# Reshaping a helical minibinder against a Streptomyces regulatory protein

A tryptophan stands out at this binding site, a broad ring on a mostly helical surface of leucines, valines, alanines and acidic side chains. It belongs to a Streptomyces regulatory protein, of which the sequence here may be one domain. The binder is a two-helix miniprotein of 68 residues. All structures and the effect of every swap are computed by prediction, not measured.

Target: MILARFLEGLADHWESLESTPTERLGSAVVDLSVAFLMSLAEAHGLLSPHPRRSELLEEIKAFIIRNLGEPHLSPQQIAAEHHISVRYLHLLFNHDKRTVRGFLQEQRLEHCRADLTDPFHPGRTVGVIRARWGFRDDAVFGRAFKKAYGISPGEYRKRHFQVL

Starting binder: MSEEEEKEELKKIIREILRKLERQLEEIVEMLEEEEDITEEEFFEGMEKFEEIGDDFLEAIRELVRLQ

Swaps are always in the binder. Each mutant is compared with the parent sequence, meaning the best design up to that point.

## L25D + E40I + R62K

The predicted verdict on L25D + E40I + R62K is strongly detrimental, with no reliable pose. In the parent sequence, L25 on the first helix lies against target M1, L3, A4 and L7, while on the second, E40 grazes target L47 and R62 pairs with target E23. Burying aspartate among nonpolar residues is a plausible cost, though the swaps cannot be separated.

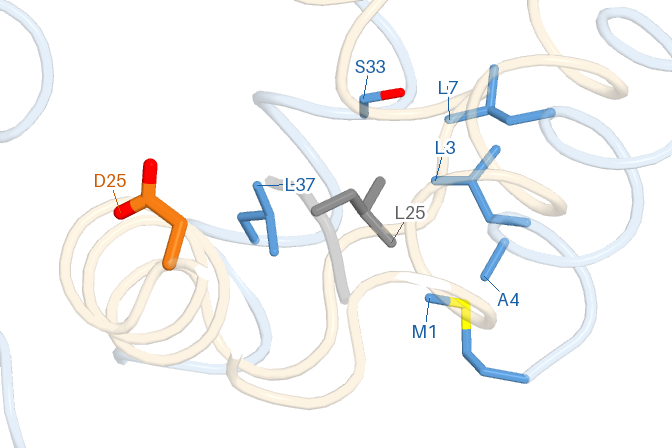
L25D, laid onto the parent's pose near target M1, L3, A4 and L7, with the old side chain gray, the new one orange and target residues blue. Here and below, any dashes link polar atoms that lie close in one sampled model; the text goes by what most predictions agree on, which may be fewer bonds.

## L18M + F57H + L58R

The predicted effect of L18M + F57H + L58R on binding is unfavorable. Binder L18 and F57 reach target W14 from opposite helices, and neither replacement keeps that contact. R58 trades packing on target G26 and S27 for a salt bridge to target D31, and binder L64 moves onto the tryptophan. These gains apparently do not repay the lost packing.

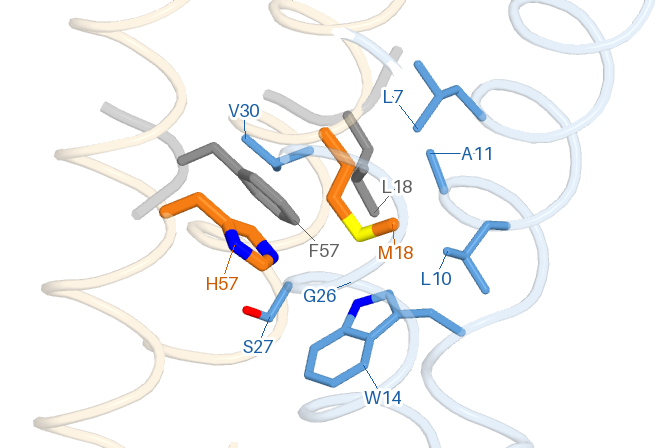
L18M and F57H near target L10, A11, W14 and G26.

## L18K + F44E + I61A

With L18K + F44E + I61A, the binder is predicted to fall far below the parent sequence, and it cannot be placed with confidence. Binder L18 and I61 normally cover target W14, and F44 rests on target M38, L47 and R87. Two new charges and a shortened side chain probably strip nonpolar contact from both ends of the site.

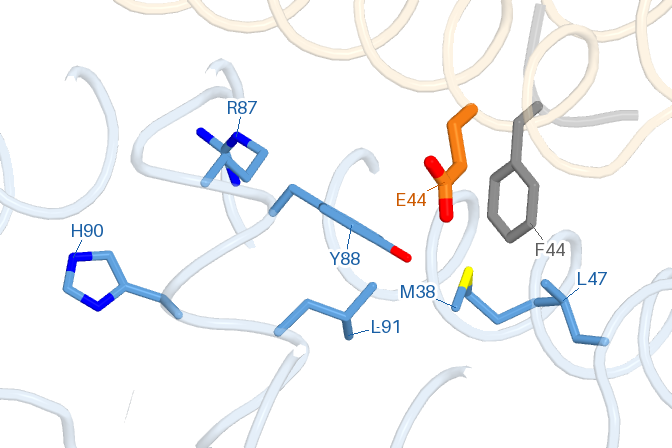
F44E near target M38, L47 and R87.

## M1P + I38A + E51K

M1P + I38A + E51K has essentially no effect on predicted binding, and is not kept. The binder's first residue makes no lasting contact, and loop position 38 only brushes target L46 either way. K51 gives up a hydrogen bond to target H90 and a salt bridge to target R101, settling against target V34. Binder E41 gains hydrogen bonds to target S85, so the old polar links seem replaceable.

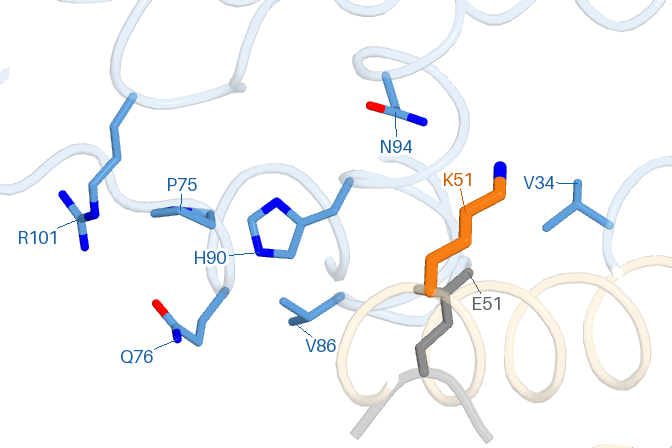
E51K near target V34, H90 and R101.

## I28V + F50W + E51I

I28V + F50W + E51I is predicted to be highly detrimental and yields no trustworthy pose. In the parent sequence, I28 touches target L37 and F50 sits on target S33 and V34, mid-interface. Valine may reach too little and tryptophan may crowd the helix, while isoleucine cannot make the polar links of binder E51.

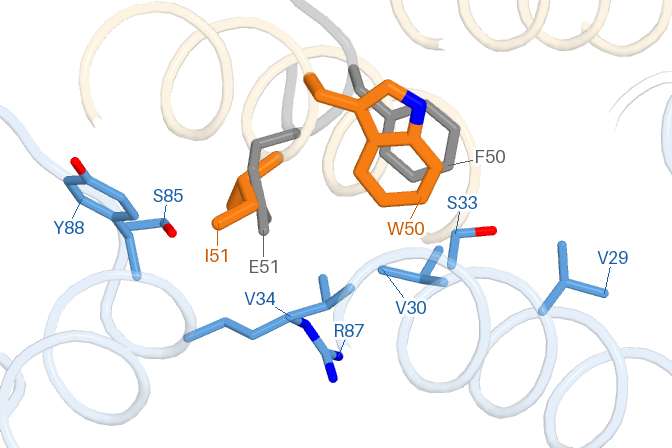
E51I and F50W near target V30, S33 and V34.

## K11N + L18D + I61Y

For K11N + L18D + I61Y, the expected effect on binding is very unfavorable. N11 gains a hydrogen bond to target W14, and Y61 still lies on that ring. However, D18 loses target L10 and W14, and binder I14, L25 and E26 each lose a contact. A carboxylate in this nonpolar patch may be unsettling the first helix.

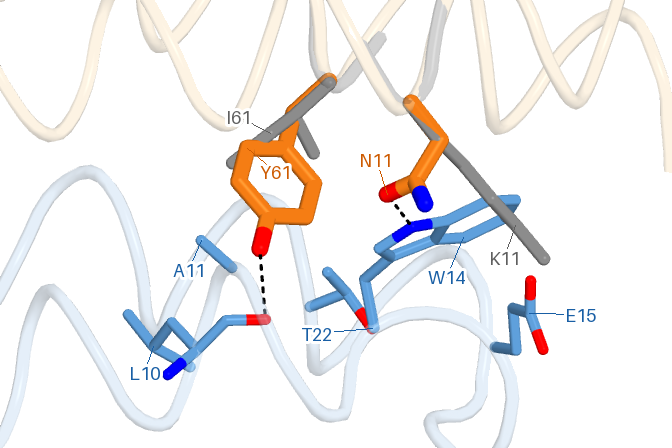
I61Y and K11N near target W14 and T22, with the old binder laid onto the new pose.

## L21E + F43Y

In the prediction, L21E + F43Y badly underperforms the parent sequence and leaves the pose uncertain. Binder F43 nestles among target L37, M38, A41 and L46, where a tyrosine hydroxyl might find neither room nor a partner. Binder L21 only skims target L7, but a charge there could also disturb the binder's own packing.

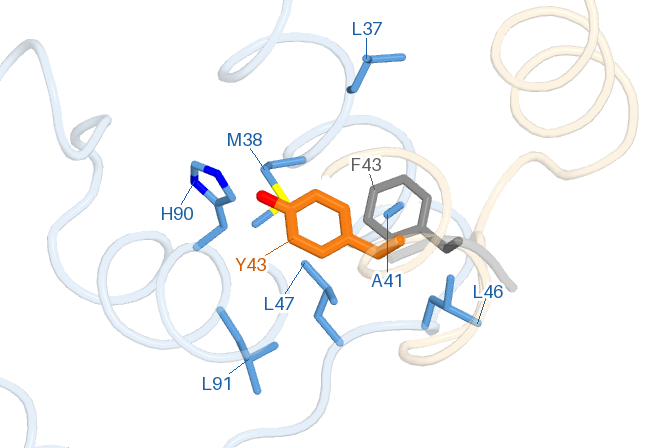
F43Y, laid onto the parent's pose near target L37, M38, A41 and L46.

## I14K + V29L

I14K + V29L weakens predicted binding. K14 still lies on target W14, but binder L18 loses its contact with the ring. Further along the first helix, the larger L29 shifts from target L40 to L37. Either the poorer cover of the tryptophan or the added bulk could be responsible.

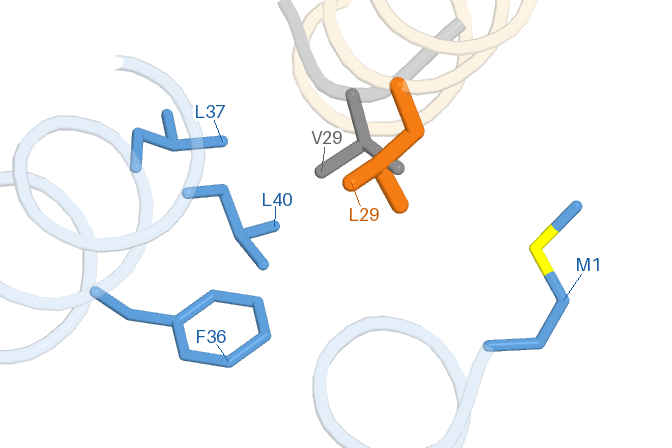
V29L near target L37 and L40.

## L32S + F44Q + L58T

The computed verdict on L32S + F44Q + L58T is severely detrimental. S32 keeps a backbone hydrogen bond with target H44 but loses the packing on target L40 and A41. Q44 leaves target M38, L47 and R87 for Y88, and T58 hardly reaches target G26 and S27. All three turn nonpolar side chains polar, which likely loosens the fit.

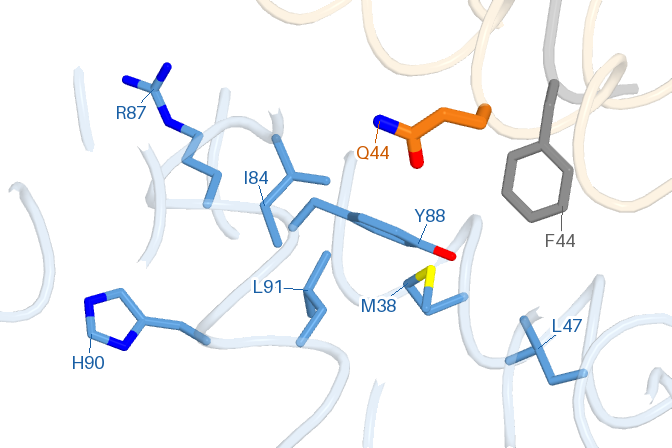
F44Q near target M38, L47, R87 and Y88.

## E22A + L25A + E36P

The predicted effect of E22A + L25A + E36P is favorable, and this mutant becomes the parent sequence. A22 removes a negative charge beside target E8 while keeping contact with target L7 and E8 and adding A4. A25 retains only target L3, but binder F50 now reaches target L7 and binder V29 reaches target M1. Less repulsion and a closer fit are reasonable explanations. Loop residue P36 has no lasting target contact.

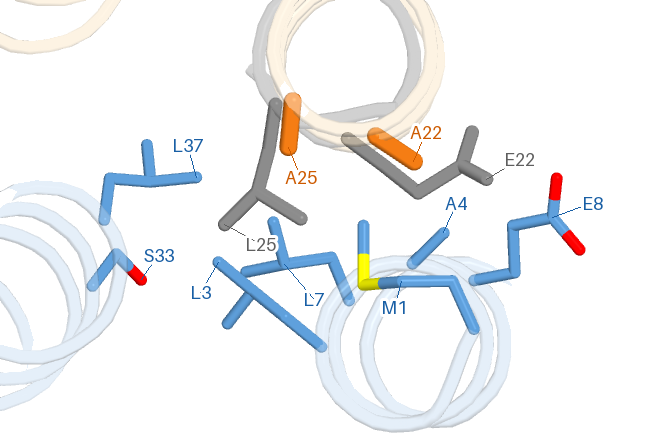
L25A and E22A near target L3, A4, L7 and E8.

## K11R + R15K + V65R

With K11R + R15K + V65R, the binder is predicted to outperform the parent sequence, and all three swaps carry forward. Binder K11 has no stable partner, whereas R11 forms a salt bridge with target E18. K15 preserves the bridge to target E15, and R65, replacing a valine at the fringe, adds one to target E23. Pairing with this acidic rim plausibly outweighs a few lost packing contacts.

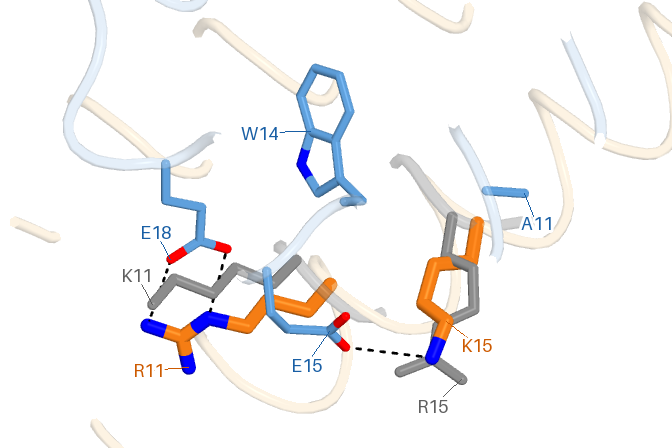
R15K and K11R near target A11, E15 and E18.

## V29S + E40V

V29S + E40V improves predicted binding and becomes the parent sequence. S29 sits against target M1, where the valine's listed partner is target L40, and binder E26 gains a hydrogen bond to the target M1 backbone. At the start of the second helix, V40 touches both target L46 and L47, where glutamate reaches only L47. Valine seems better suited to these leucines, though either swap may supply the gain.

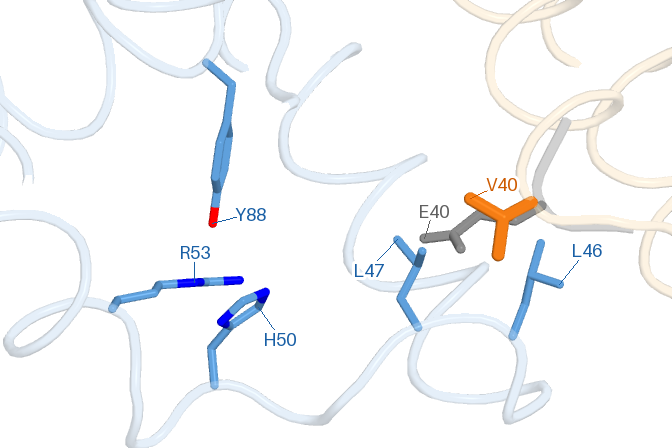
E40V near target L46 and L47.

## E33D + F43S + Q68F

E33D + F43S + Q68F is judged strongly detrimental to predicted binding. S43 loses target M38 and A41 and scarcely meets L46, probably leaving a hollow where the ring sits. The salt bridge from binder R11 to target E18 also disappears. A hydrogen bond from D33 to target H44 and a contact from terminal F68 to target T20 do not compensate.

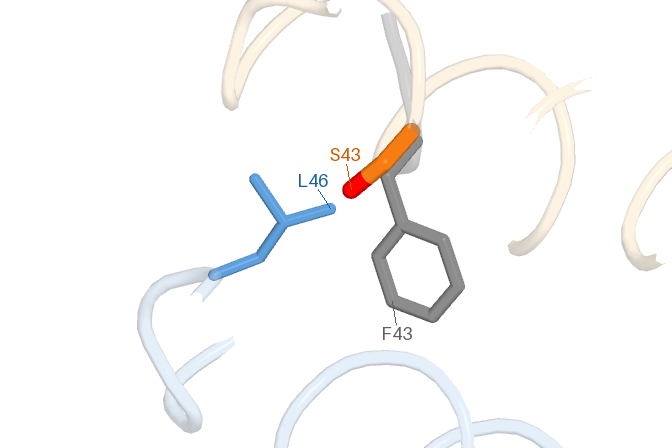
F43S near target L46, with the old binder laid onto the new pose.

## K15M + L58G + R62K

The modelled effect of K15M + L58G + R62K on binding is unfavorable. M15 stays on target W14 but loses target A11 and the salt bridge to target E15. G58 drops the contact with target G26, and glycine may also destabilize the binder's helix. Position 62 has only a glancing contact with target E23 either way, making it the least likely cause.

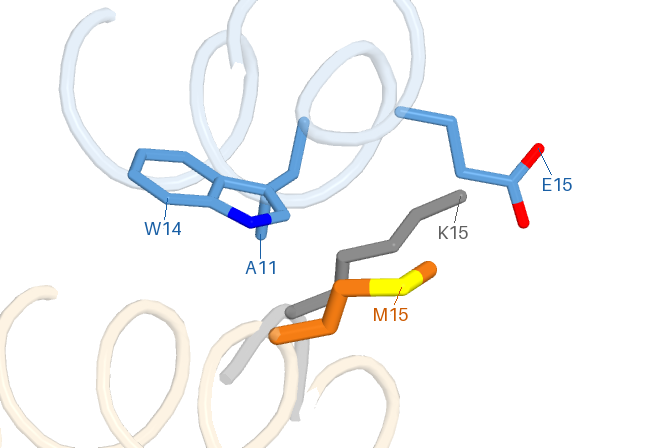
K15M near target A11, W14 and E15.

## E26T + E63R

With E26T + E63R, the binder is predicted to perform like the parent sequence, which stays in place. T26 loses the hydrogen bond to the target M1 backbone and most of its contact with target A4, while binder A25 picks up target L37. Position 63 stays clear of the target. That hydrogen bond therefore looks dispensable.

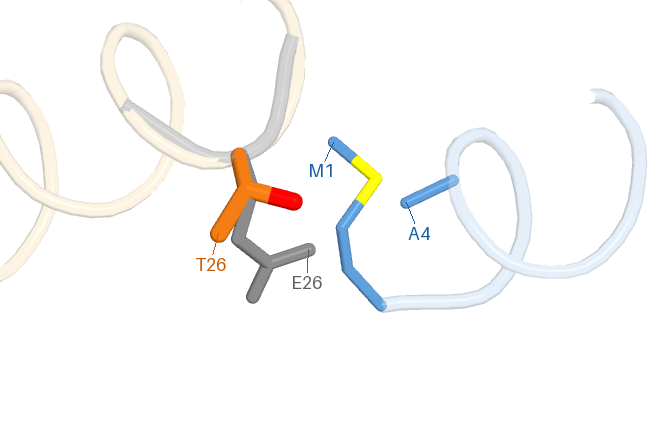
E26T near target M1 and A4.

## L18F + I38L + F43L

L18F + I38L + F43L sharply weakens predicted binding. F18 keeps target L10, A11 and W14, but binder F57 loses the tryptophan, perhaps crowded out. L43 slips from target M38 and A41 to lie on L46 and L47, and L38 also meets target L46. Being hydrophobic seems insufficient without the matching shape.

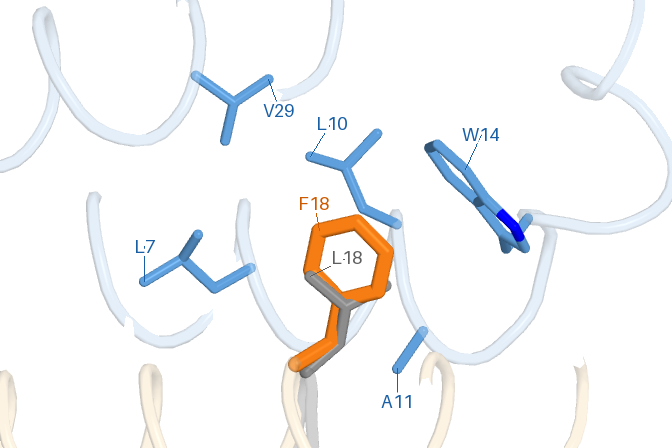
L18F near target L10, A11 and W14.

## L32Q + F43I + D55N

The prediction rates L32Q + F43I + D55N as highly detrimental. I43 keeps only target L46, again giving up M38 and A41. Q32 still meets target L40 and A41, but brings an amide to that nonpolar surface and exchanges target H44 for L46. Position 55 has no persistent contact before or after, so suspicion falls on the other two swaps.

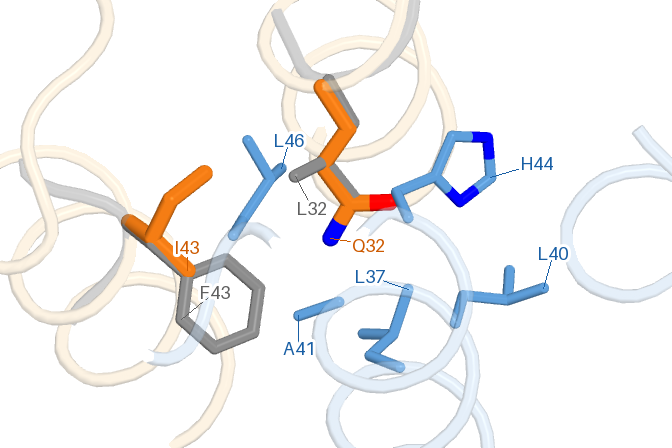
L32Q and F43I near target L40, A41, H44 and L46, with the old binder laid onto the new pose.

## E26N + E51M + F57K

The expected effect of E26N + E51M + F57K is very unfavorable. Binder F57 spans target W14, G26, V29 and V30, whereas K57 keeps only G26, adding a hydrogen bond to its backbone. M51 trades a hydrogen bond to target S85 for packing on target R87 and Y88, and N26 keeps the bond to target M1. The lost aromatic ring is the likeliest cost.

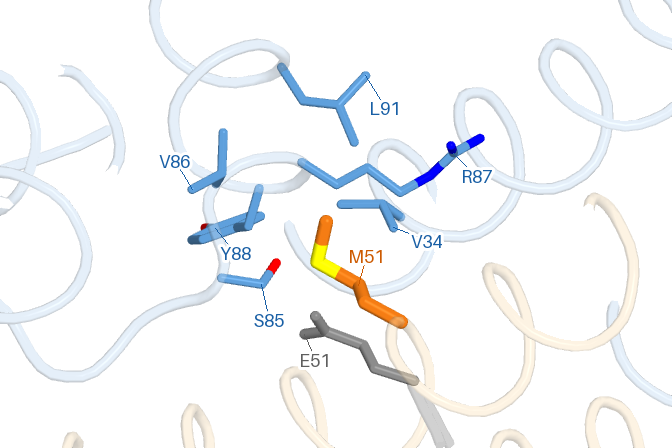
E51M near target V34, S85, R87 and Y88.

## F43L + F57R + L58T

F43L + F57R + L58T is predicted to fall far short of the parent sequence, with no dependable pose. It removes the binder rings that meet target M38 and A41 at one end and target W14 and V30 at the other, along with the leucine on target G26. Losing packing at both ends may leave too little to orient the binder.

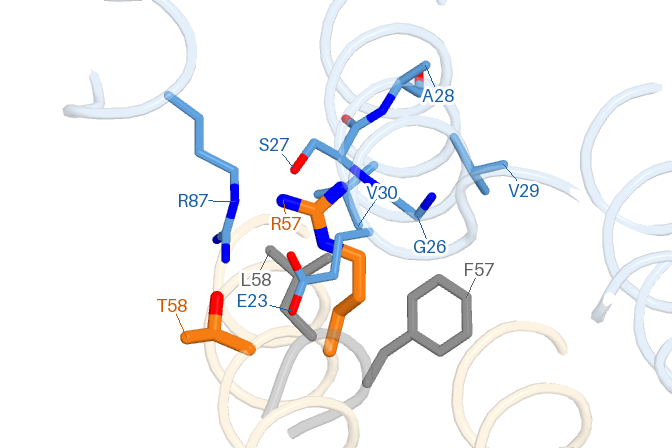
F57R and L58T, laid onto the parent's pose near target G26, S27, V29 and V30.

## The resulting design

The best design overall combines E22A + L25A + E36P, K11R + R15K + V65R and V29S + E40V. It is predicted to bind far better than the starting binder, and its interface is modelled with confidence.

Final binder: MSEEEEKEELRKIIKEILRKLARQAEEISEMLEEEPDITVEEFFEGMEKFEEIGDDFLEAIRELRRLQ

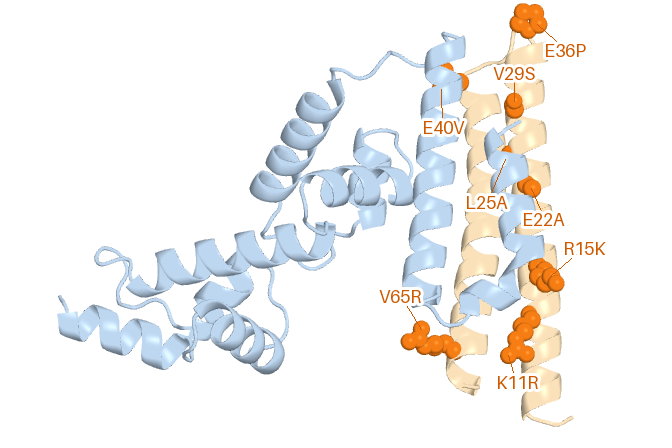
The whole final complex, with the target pale blue, the binder pale orange and the side chains that differ from the start as orange spheres.

## What this target wants

The predictions favor a long nonpolar interface with closely fitted ends. At one end, binder I14, L18, F57 and I61 surround target W14, with L58 nearby on target G26. At the other, binder L32, F43 and F44 cover the patch formed by target M38, L40, A41 and L46, with V40 on target L46 and L47. Between them, binder I28, M47 and F50 meet target V34 and L37. Every mutant that replaces L18, F43, F57 or L58 fares worse, although no swap is tested alone.

Facing the target's N-terminus, the predictions favor small, uncharged side chains at binder positions 22, 25 and 29. Along the acidic rim they favor basic ones, with binder R11, K15 and R19 pairing with target E18, E15, E8 and D12. Binder positions 1, 26, 38 and 63 appear more forgiving, and position 51 accepts lysine.

The changes to avoid, on these predictions, are charged or polar groups in the nonpolar patches, an acid beside target E8, and resizing L18 or the interface phenylalanines. New polar contacts are not predicted to make up for the loss of that packing.